# An antibody Fv against a basic, greasy surface on a DUF6915 family protein

How do you grip a surface that is sticky in two different ways? Our target, a DUF6915 family protein from Chitinophaga, presents helices studded with lysine and arginine, a few acids among them, and a strip of leucine, valine and aromatic residues alongside. A binder has to answer the charges without leaving the greasy strip exposed, or burying a charge where it has no partner.

The target sequence: MNYWKHSLLSKKKFDGEAADYLHIHKFLDSSKLFYFNLRHRILLHHTYGIDLCTKKFGETLVNSSNQTILVRDIAAEHCKEDLLGVVPTLNQWFKY

Our starting Fv, heavy chain (HC) then light chain (LC): VH: QVQLQQSGADLVRPGASVKLSCTASGFTITDSWIHWVKQRPEQGLEWIGRIDPKDGDTKYAPKFQDKATLTADTSSNTAYLQLSSLTSEDTAVYYCGRGFFENSWGQGTTLTVSS VL: DIVMTQSQKLMSTSVGDRVSITCKASQILDGNIAWYQQKPGQSPKPLIYLASIRYTGVPDRFTGSGSGTDFTLTINNVQSDDLADYFCLQHDYYPLTFGAGTKLELK

Folding the sequences together gives this model.
């Protein structure tokens, strides 16, 4: 799922505007820039990737409707949307 | 061991409603989304929708938007599919499923709608 | 809705053969493709996720490939236990959609 589609789903779940969430989804998909195969999700689509996301953007954001949203909840939805509803651990990715 | 146990086969009349269950063992149902899939004999699979039992968030395929209702009861570790205004087109096997790496499907529930 | 077309409904093969099952998407996808195996009277069993990654316990004679709109499940050295229906799934766009399936049978 591309990061704009993720942003539209974030608007539907967390209100505000899709653009409020775009930087979170771009970050989680940023591994495409140097890992050009379909496995790029291994790099950030996990619990540690969510932690990195909160360290980069803070624990919360305020959307354009003045609501406070947890950054980890937005990032977790991104992983779930790509992975059939699961946020894997890094170890789960590396079992194979 | 992760397992999804579905309710038994059901025979219902047209126009009725039915509520199918999917009980998780080996994991807490709030750990992942629960997906529901319809399969008619000798036909492909149709995605009905999914629920996140953690917060009750749902997404439906458009053709099931007015047919299906997904719910979850975290205290019983069970997800539900309710089907309303049943017709013969609703005669099918219904599966629940979860996970990504430990992708698990229930055994299926056969629903027969007959007059 | 994304249409997933499996152009071959039925494929006949022999033990030891190499078989390729195709799945074509109606638009470009971002690699959220899974493959499932289903035997009569059973639930679907997962084989492949992310177009090319095998699930745990799936033999390495099953390989997934493709990108964009064209995806392939290849079975090398077909065994009698591999005779089943095979479905692709896309989960890049809502609603999630399956291919109609390809039945693999013995000649």
């Amino acid at each position: 799922m591309n990061y704009w589609k993720h942003s539209l789903l974030s608007k539907k779940k967390f209100d505000g505007e899709a653009a409020d969430y775009l930087h979170i989804h771009k970050f989680l998909d940023s591994s495409k820039l140097f890992y050009f195969n379909l496995r790029h999700r291994i790099l950030l689509h996990h619990t540690y990737g969510i932690d990195l996301c909160t360290k980069k953007f803070g624990e919360t954001l305020v959307n354009s409707s003045n609501q406070t949203i947890l950054v980890r909840d937005i990032a977790a939805e991104h992983c779930k949307e790509d992975l059939l509803g699961v946020v894997p651990t890094l170890n789960q990715w590396f079992k194979y | 061991q992760v397992q999804l146990q579905q309710s038994g086969a059901d025979l219902v009349r047209p126009g009725a409603s039915v509520k199918l269950s999917c009980t998780a063992s080996g994991f807490t149902i709030t750990d992942s989304w629960i997906h529901w899939v319809k399969q008619r004999p000798e036909q492909g699979l149709e995605w009905i929708g999914r629920i996140d039992p953690k917060d009750g968030d749902t997404k439906y395929a458009p053709k099931f938007q007015d047919k299906a209702t997904l719910t979850a009861d975290t205290s019983s570790n069970t997800a539900y599919l309710q089907l309303s205004s049943l017709t013969s087109e609703d005669t099918a096997v219904y599966y629940c499923g979860r996970g990504f790496f430990e992708n698990s499907w229930g055994q299926g529930t056969t629903l027969t709608v007959s007059s | 809705d994304i249409v997933m077309t499996q152009s071959q409904k039925l494929m006949s093969t022999s033990v030891g053969d190499r078989v390729s099952i195709t799945c074509k998407a109606s638009q470009i996808l971002d690699g959220n493709i899974a493959w499932y195996q289903q035997k009569p009277g059973q639930s679907p069993k997962p084989l492949i996720y992310l177009a090319s990654i095998r699930y745990t316990g799936v033999p390495d004679r099953f390989t997934g490939s493709g990108s964009g709109t064209d995806f392939t499940l290849t079975i090398n050295n077909v065994q009698s236990d591999d005779l089943a229906d095979y479905f692709c799934l896309q989960h890049d766009y809502y609603p999630l959609t399956f291919g109609a399936g390809t039945k693999l049978e013995l000649k």

Numbering is sequential along each chain. Binder residues carry an HC or LC label; the others are the target's. The basic residues are K5, K13, K32, R39, R41 and K80, the acids E77, E81 and D82, and the greasy strip runs through L83, L84, V86, W93 and Y96. Both the structures and the shifts in binding come from a structure prediction model's scoring of its own interfaces; nothing here is measured. Each candidate mutates the incumbent, the best design so far.

## 1. HC S32G with HC F100L

S32, in CDR-H1, grazes the target's G85 and V86. F100, in CDR-H3, lies against L83, L84, V86 and W93. The S32G and F100L variant binds the target about equally, probably, so the prediction leaves the incumbent in place. L100 keeps L83 and L84 but gives up V86 and W93. LC Y49 now reaches W93, which may make up some of the loss.

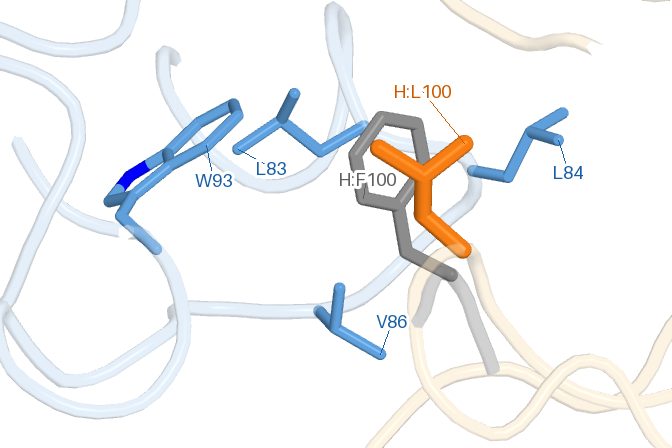
Close-up of HC F100L, old side chain gray and new one orange, with the target's L83, L84, V86 and W93 in blue. Here and below, any dashes link polar atoms that lie close in one sampled model; the description keeps to bonds found in a majority of the models.

## 2. HC W33D with HC F101Y

W33, in CDR-H1, covers K80, E81 and G85, and its backbone hydrogen-bonds to G85's. F101, in CDR-H3, sits among P88, Q92, W93 and Y96. In our computational screen, W33D with F101Y is predicted to weaken binding, and by a lot. The incumbent stays. The model finds no trustworthy placement, so there are no new contacts to read. One plausible factor is that aspartate is far too small to replace tryptophan's broad surface, and it sits near the acidic E81.

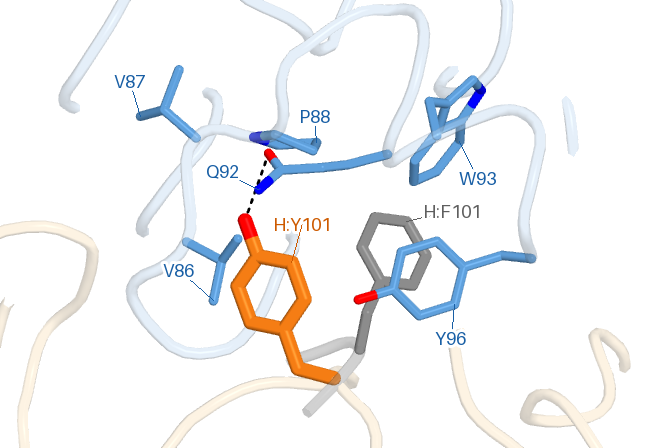
Close-up of HC F101Y with the target's P88, Q92, W93 and Y96.

## 3. HC D57Y with LC G31D

D57, in CDR-H2, sits near E77, acid facing acid. G31, in CDR-L1, only grazes L38 and R41. Against the running best, the D57Y and G31D variant wins on predicted affinity, and both mutations carry forward. Y57 now rests on K13, and D31 forms a salt bridge with R41. The likely reason is electrostatic: one repulsion goes and one attraction arrives. The pair is tested together, so we can't divide the credit.

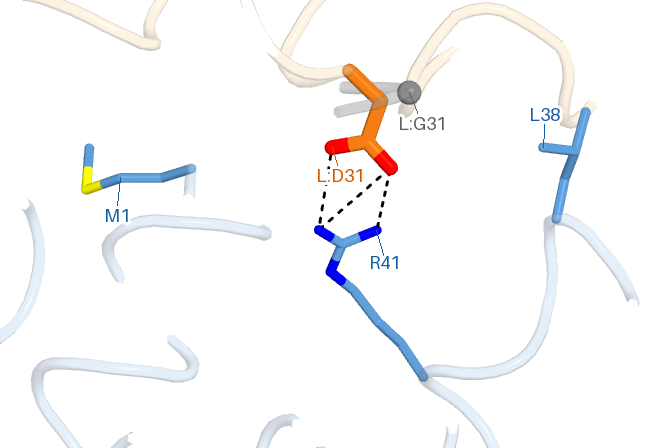
Close-up of LC G31D with the target's M1, L38 and R41.

## 4. HC G99K with LC H91Q

G99, in CDR-H3, brushes L83, L84 and V86. H91, in CDR-L3, uses its side chain to hydrogen-bond E81's backbone, and packs against D82 and L84. Against the target, G99K with H91Q makes for a much worse binder, the model predicts. The incumbent stays. Again there is no reliable pose. A long, charged lysine arriving beside a greasy strip could well be part of the trouble.

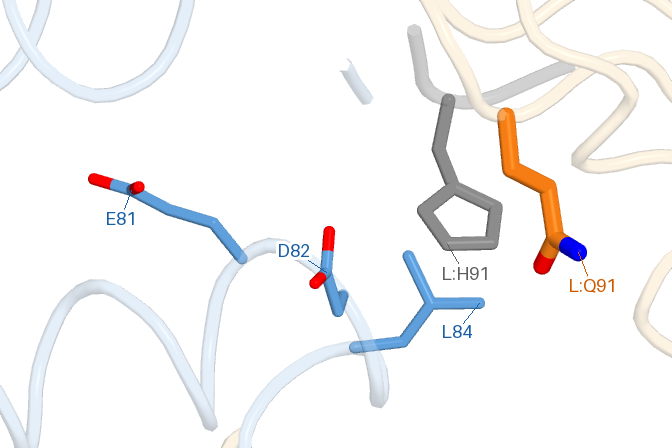
Close-up of LC H91Q with the target's E81, D82 and L84.

## 5. HC D52L with LC D92T

D52, in CDR-H2, forms a salt bridge with K80, though E77 is also close. D92, in CDR-L3, bridges K5 and hydrogen-bonds M1's backbone through its side chain. The D52L and D92T variant binds the target far worse, probably, in this prediction, and we discard it. The new side chains have no dependable placement. Still, both mutations remove a negative charge that was paired with a lysine, which is a reasonable suspect.

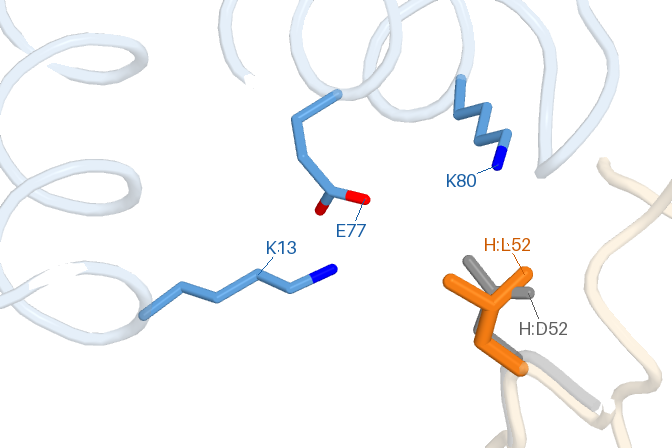
Close-up of HC D52L, the variant laid onto the earlier design's pose, with the target's K13, E77 and K80.

## 6. LC D30K with LC L89F

D30, in CDR-L1, hydrogen-bonds the backbones of M1 and N2 through its side chain. L89, in CDR-L3, packs against L84. In our computational screen, D30K with L89F is predicted to weaken binding, and the incumbent stays. F89 still meets L84, while K30 merely lies against M1 and N2. Lysine probably suits this spot poorly because K32 and R41 already make it positive.

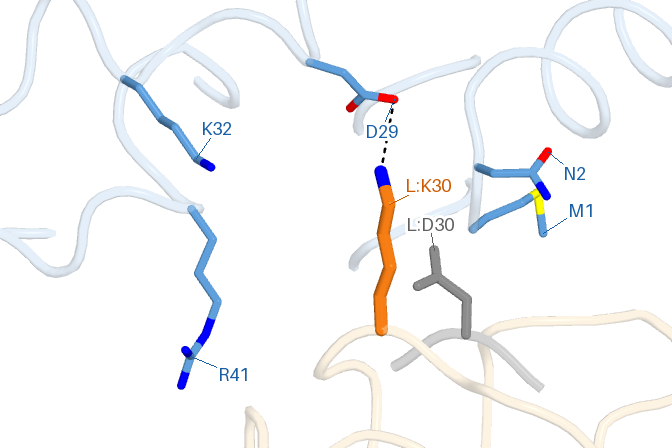
Close-up of LC D30K with the target's M1, N2, K32 and R41.

## 7. HC F100I with HC F101D

In the incumbent, F100 now touches L83, V86 and W93, and F101 touches P88 and Q92. Against the running best, the F100I and F101D variant ties on predicted affinity; neither mutation is kept. That is surprising, because I100 holds only L83 and D101 holds nothing steadily. Elsewhere, HC D52 swaps its K80 bridge for one to K13, and HC K54 gains a bridge to D73. Those new charge pairs may offset the lost packing.

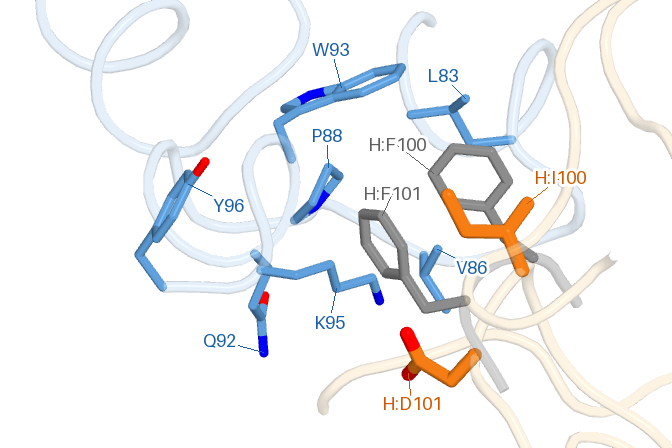
Close-up of HC F100I and HC F101D with the target's L83, V86, P88, Q92, W93 and Y96.

## 8. HC D55G with LC H91F

D55, in CDR-H2, bridges K13. H91 holds E81's backbone and packs on D82 and L84, as before. Against the target, D55G with H91F makes for a worse binder, by prediction, and the incumbent stands. G55 makes no steady contact, and F91 keeps only L84. Glycine has no charge to offer K13, and phenylalanine's side chain can't hydrogen-bond, so either loss could contribute.

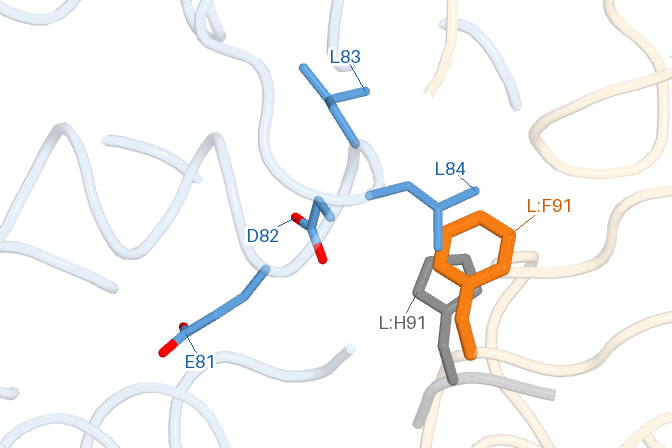
Close-up of LC H91F with the target's E81, D82, L83 and L84.

## 9. HC G99D with LC L96G

G99 still brushes L83, L84 and V86, and L96, in CDR-L3, grazes L84. The G99D and L96G variant binds the target worse, probably, according to the model, so neither mutation is adopted. D99 now presses on L84, and G96 touches nothing steadily. A likely reason is poor matching: a charge is set against leucine while a greasy side chain disappears.

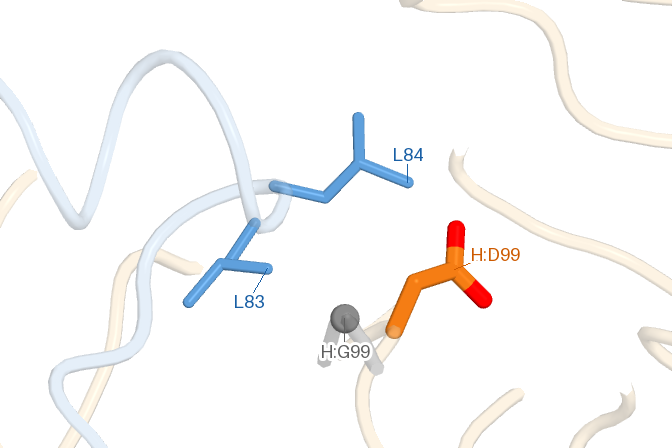
Close-up of HC G99D with the target's L83 and L84.

## 10. LC L50H with LC L96Y

L50, in CDR-L2, packs on R41, and L96 grazes L84. In our computational screen, L50H with L96Y is predicted to strengthen binding, and both mutations join the incumbent. H50 keeps R41 and adds a side-chain hydrogen bond to D82's backbone. Y96 now packs properly on L84. More polar reach at one position and more aromatic surface at the other both look helpful, but the pair doesn't separate them.

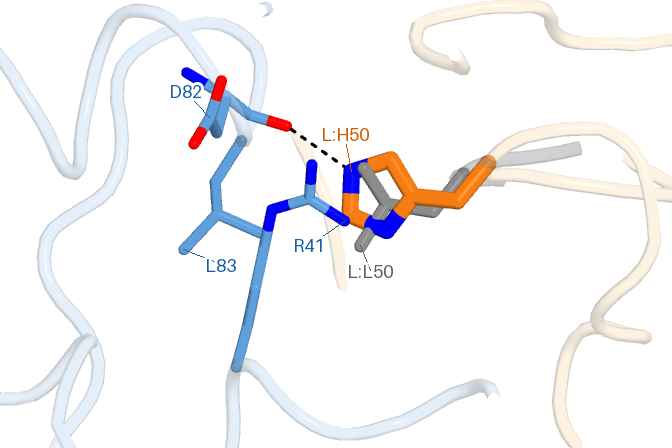
Close-up of LC L50H with the target's R41, D82 and L83.

## 11. HC F100G with LC Y93E

F100 packs on L83 and W93; Y93, in CDR-L3, lies on K5. Against the running best, the F100G and Y93E variant wins on predicted affinity, and both mutations are carried forward. G100 has no side chain to pack, but its backbone hydrogen-bonds to L83's. E93 forms a salt bridge with K5. The opposite charge is the easiest gain to rationalize, though F100G may matter too.

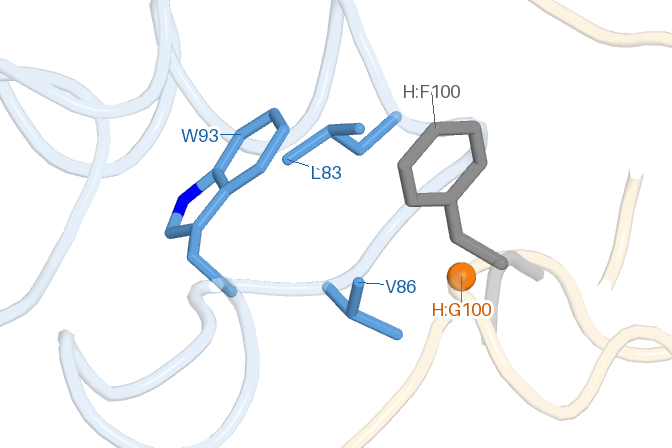
Close-up of HC F100G with the target's L83, V86 and W93.

## 12. LC H50L with LC I53L

H50 now packs on R41 and L83 and keeps its bond to D82's backbone. I53, also in CDR-L2, packs on L38 and R39. Against the target, H50L with I53L makes for an unchanged binder, the model expects, and the incumbent stays. L50 retains only R41, and L53 only R39. Meanwhile LC N32 gains side-chain bonds to the backbones of M1 and E81, which may compensate.

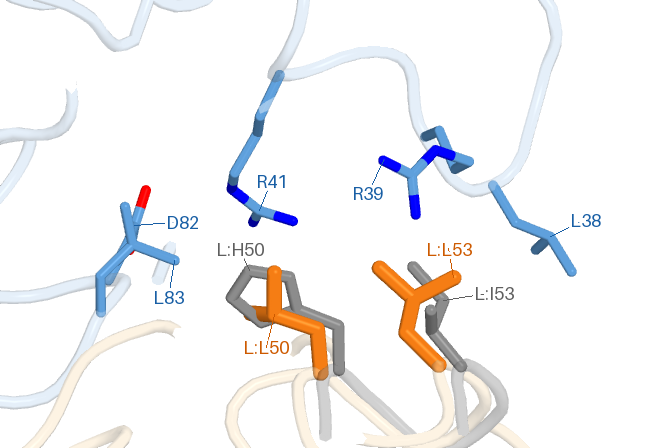
Close-up of LC H50L and LC I53L with the target's L38, R39, R41, D82 and L83.

## 13. HC N103R with LC D92Q

N103, in CDR-H3, grazes L84. D92 bridges K5, packs on M1 and bonds its backbone. The N103R and D92Q variant binds the target far worse, probably, in the model's estimate, and is dropped. R103 finds no steady contact, and Q92 only skims M1 and K5. Glutamine is close to aspartate in polarity but carries no charge, so the K5 bridge is gone, a likely part of the loss.

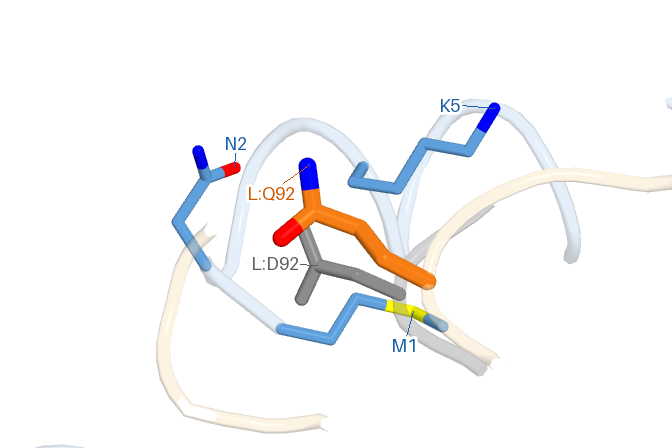
Close-up of LC D92Q with the target's M1, N2 and K5.

## 14. LC D30Y with LC D31L

D30 now bridges K32 and R41 as well as bonding M1's backbone, and D31 bridges R41. In our computational screen, D30Y with D31L is predicted to weaken binding; the incumbent stays. Y30 does find M1 and N2, including a backbone-to-backbone hydrogen bond with M1, and L31 packs on R41. But two acids facing basic residues are gone, and packing probably doesn't repay that.

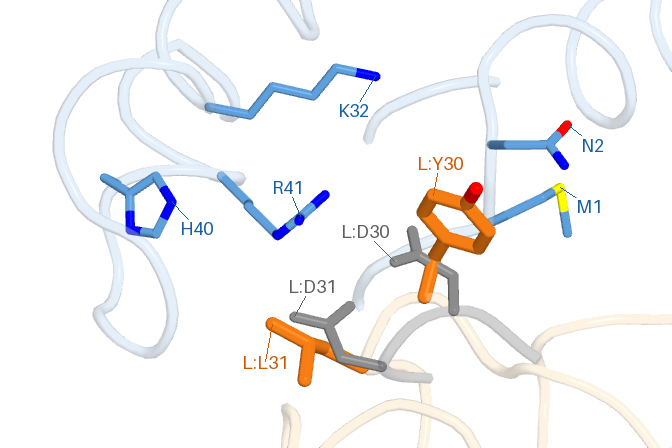
Close-up of LC D30Y and LC D31L with the target's M1, N2, K32 and R41.

## 15. HC G100L with LC Y49R

G100 offers its backbone bond to L83, and Y49, a framework residue, hydrogen-bonds R39. Against the running best, the G100L and Y49R variant loses heavily on predicted affinity, and neither mutation is kept. L100 packs on L83 without the backbone bond, while R49 sits near R39. Two like charges close together are a probable cost, though G100L could share the blame.

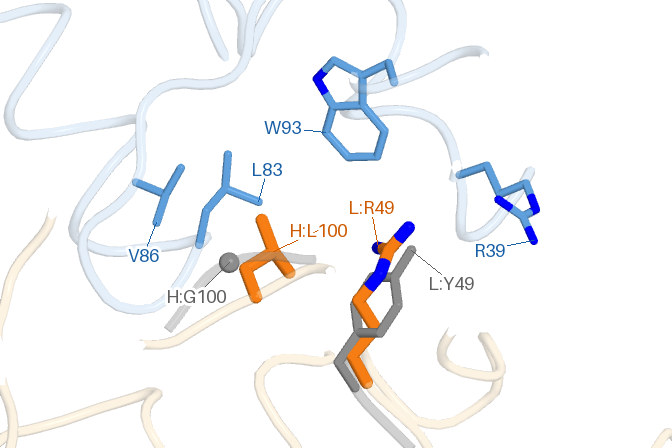
Close-up of HC G100L and LC Y49R with the target's R39, L83, V86 and W93.

## 16. HC N103T with LC D92E

We return to N103, grazing L84, and D92, with its K5 bridge and M1 contacts. Against the target, N103T with D92E makes for an unchanged binder, as predicted, so the incumbent remains. T103 touches nothing steadily. E92 loses the bond to M1's backbone but still packs on M1 and bridges K5. Keeping the negative charge probably explains why so little changes.

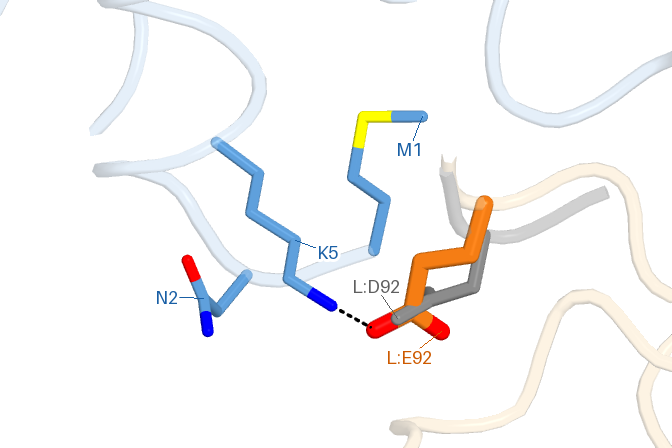
Close-up of LC D92E with the target's M1, N2 and K5.

## 17. LC H50R with LC D92S

H50 holds R41, L83 and D82's backbone; D92 holds K5 and M1. The H50R and D92S variant binds the target far worse, probably, by the model's reckoning, and we set it aside. R50 just skims H45, D82 and L83, and S92 just skims M1 and K5. One mutation adds positive charge near R41 and the other removes negative charge near K5, both plausibly unfavorable.

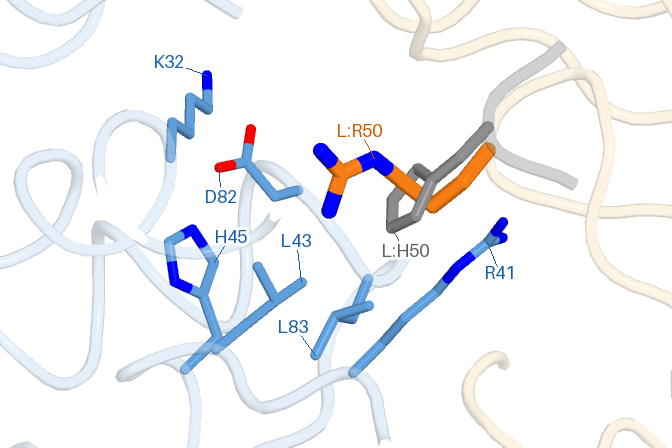
Close-up of LC H50R with the target's R41, H45, D82 and L83.

## 18. HC S32N with LC D92L

S32 grazes L84, G85 and V86, and D92 is still on K5 and M1. In our computational screen, S32N with D92L is predicted to weaken binding, and the incumbent keeps its place. N32 still only grazes G85 and V86. L92 packs on M1 and K5, but leucine can't form a salt bridge, which likely costs something.

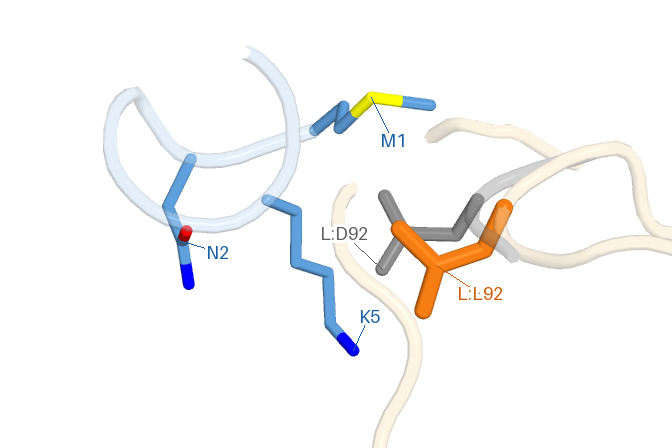
Close-up of LC D92L with the target's M1, N2 and K5.

## What this target wants

The best design overall is the candidate from section 11, predicted to bind far better than the start. It carries HC D57Y and F100G, and LC G31D, L50H, Y93E and L96Y.

The final design, HC then LC: VH: QVQLQQSGADLVRPGASVKLSCTASGFTITDSWIHWVKQRPEQGLEWIGRIDPKDGYTKYAPKFQDKATLTADTSSNTAYLQLSSLTSEDTAVYYCGRGGFENSWGQGTTLTVSS VL: DIVMTQSQKLMSTSVGDRVSITCKASQILDDNIAWYQQKPGQSPKPLIYHASIRYTGVPDRFTGSGSGTDFTLTINNVQSDDLADYFCLQHDEYPYTFGAGTKLELK

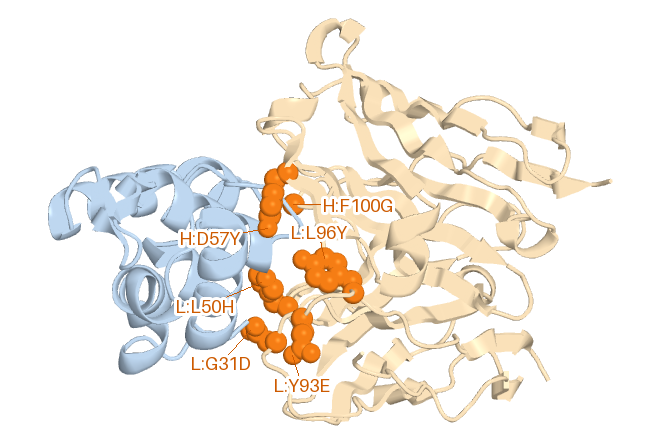
The whole final complex, target pale blue and binder pale orange, with the side chains that differ from the start as orange spheres.

Above all, the predictions favor acids facing the target's basic residues. LC 92 is the clearest case: glutamate holds level, while threonine, glutamine, serine and leucine all lose, though each came with a partner mutation. LC D30 and D31 appear to do similar work near K32 and R41, as do LC E93 at K5 and HC D52 and D55 at K80 and K13. Positive charge fares badly at LC 30, 49 and 50, again always in company.

On the greasy side, the predictions favor keeping HC W33 broad and aromatic, LC H91 as histidine, and LC 96 as tyrosine over L84. HC 99 is best left as glycine, since lysine and aspartate both appear in losing pairs.

Some positions are less settled. HC 100 doesn't need a large side chain: leucine and isoleucine only tie with phenylalanine, and glycine sits in the best design. HC F101 makes many contacts, yet its aspartate variant ties. At LC 50, histidine and leucine may be nearly interchangeable. Single mutations at these positions would be the most useful next test.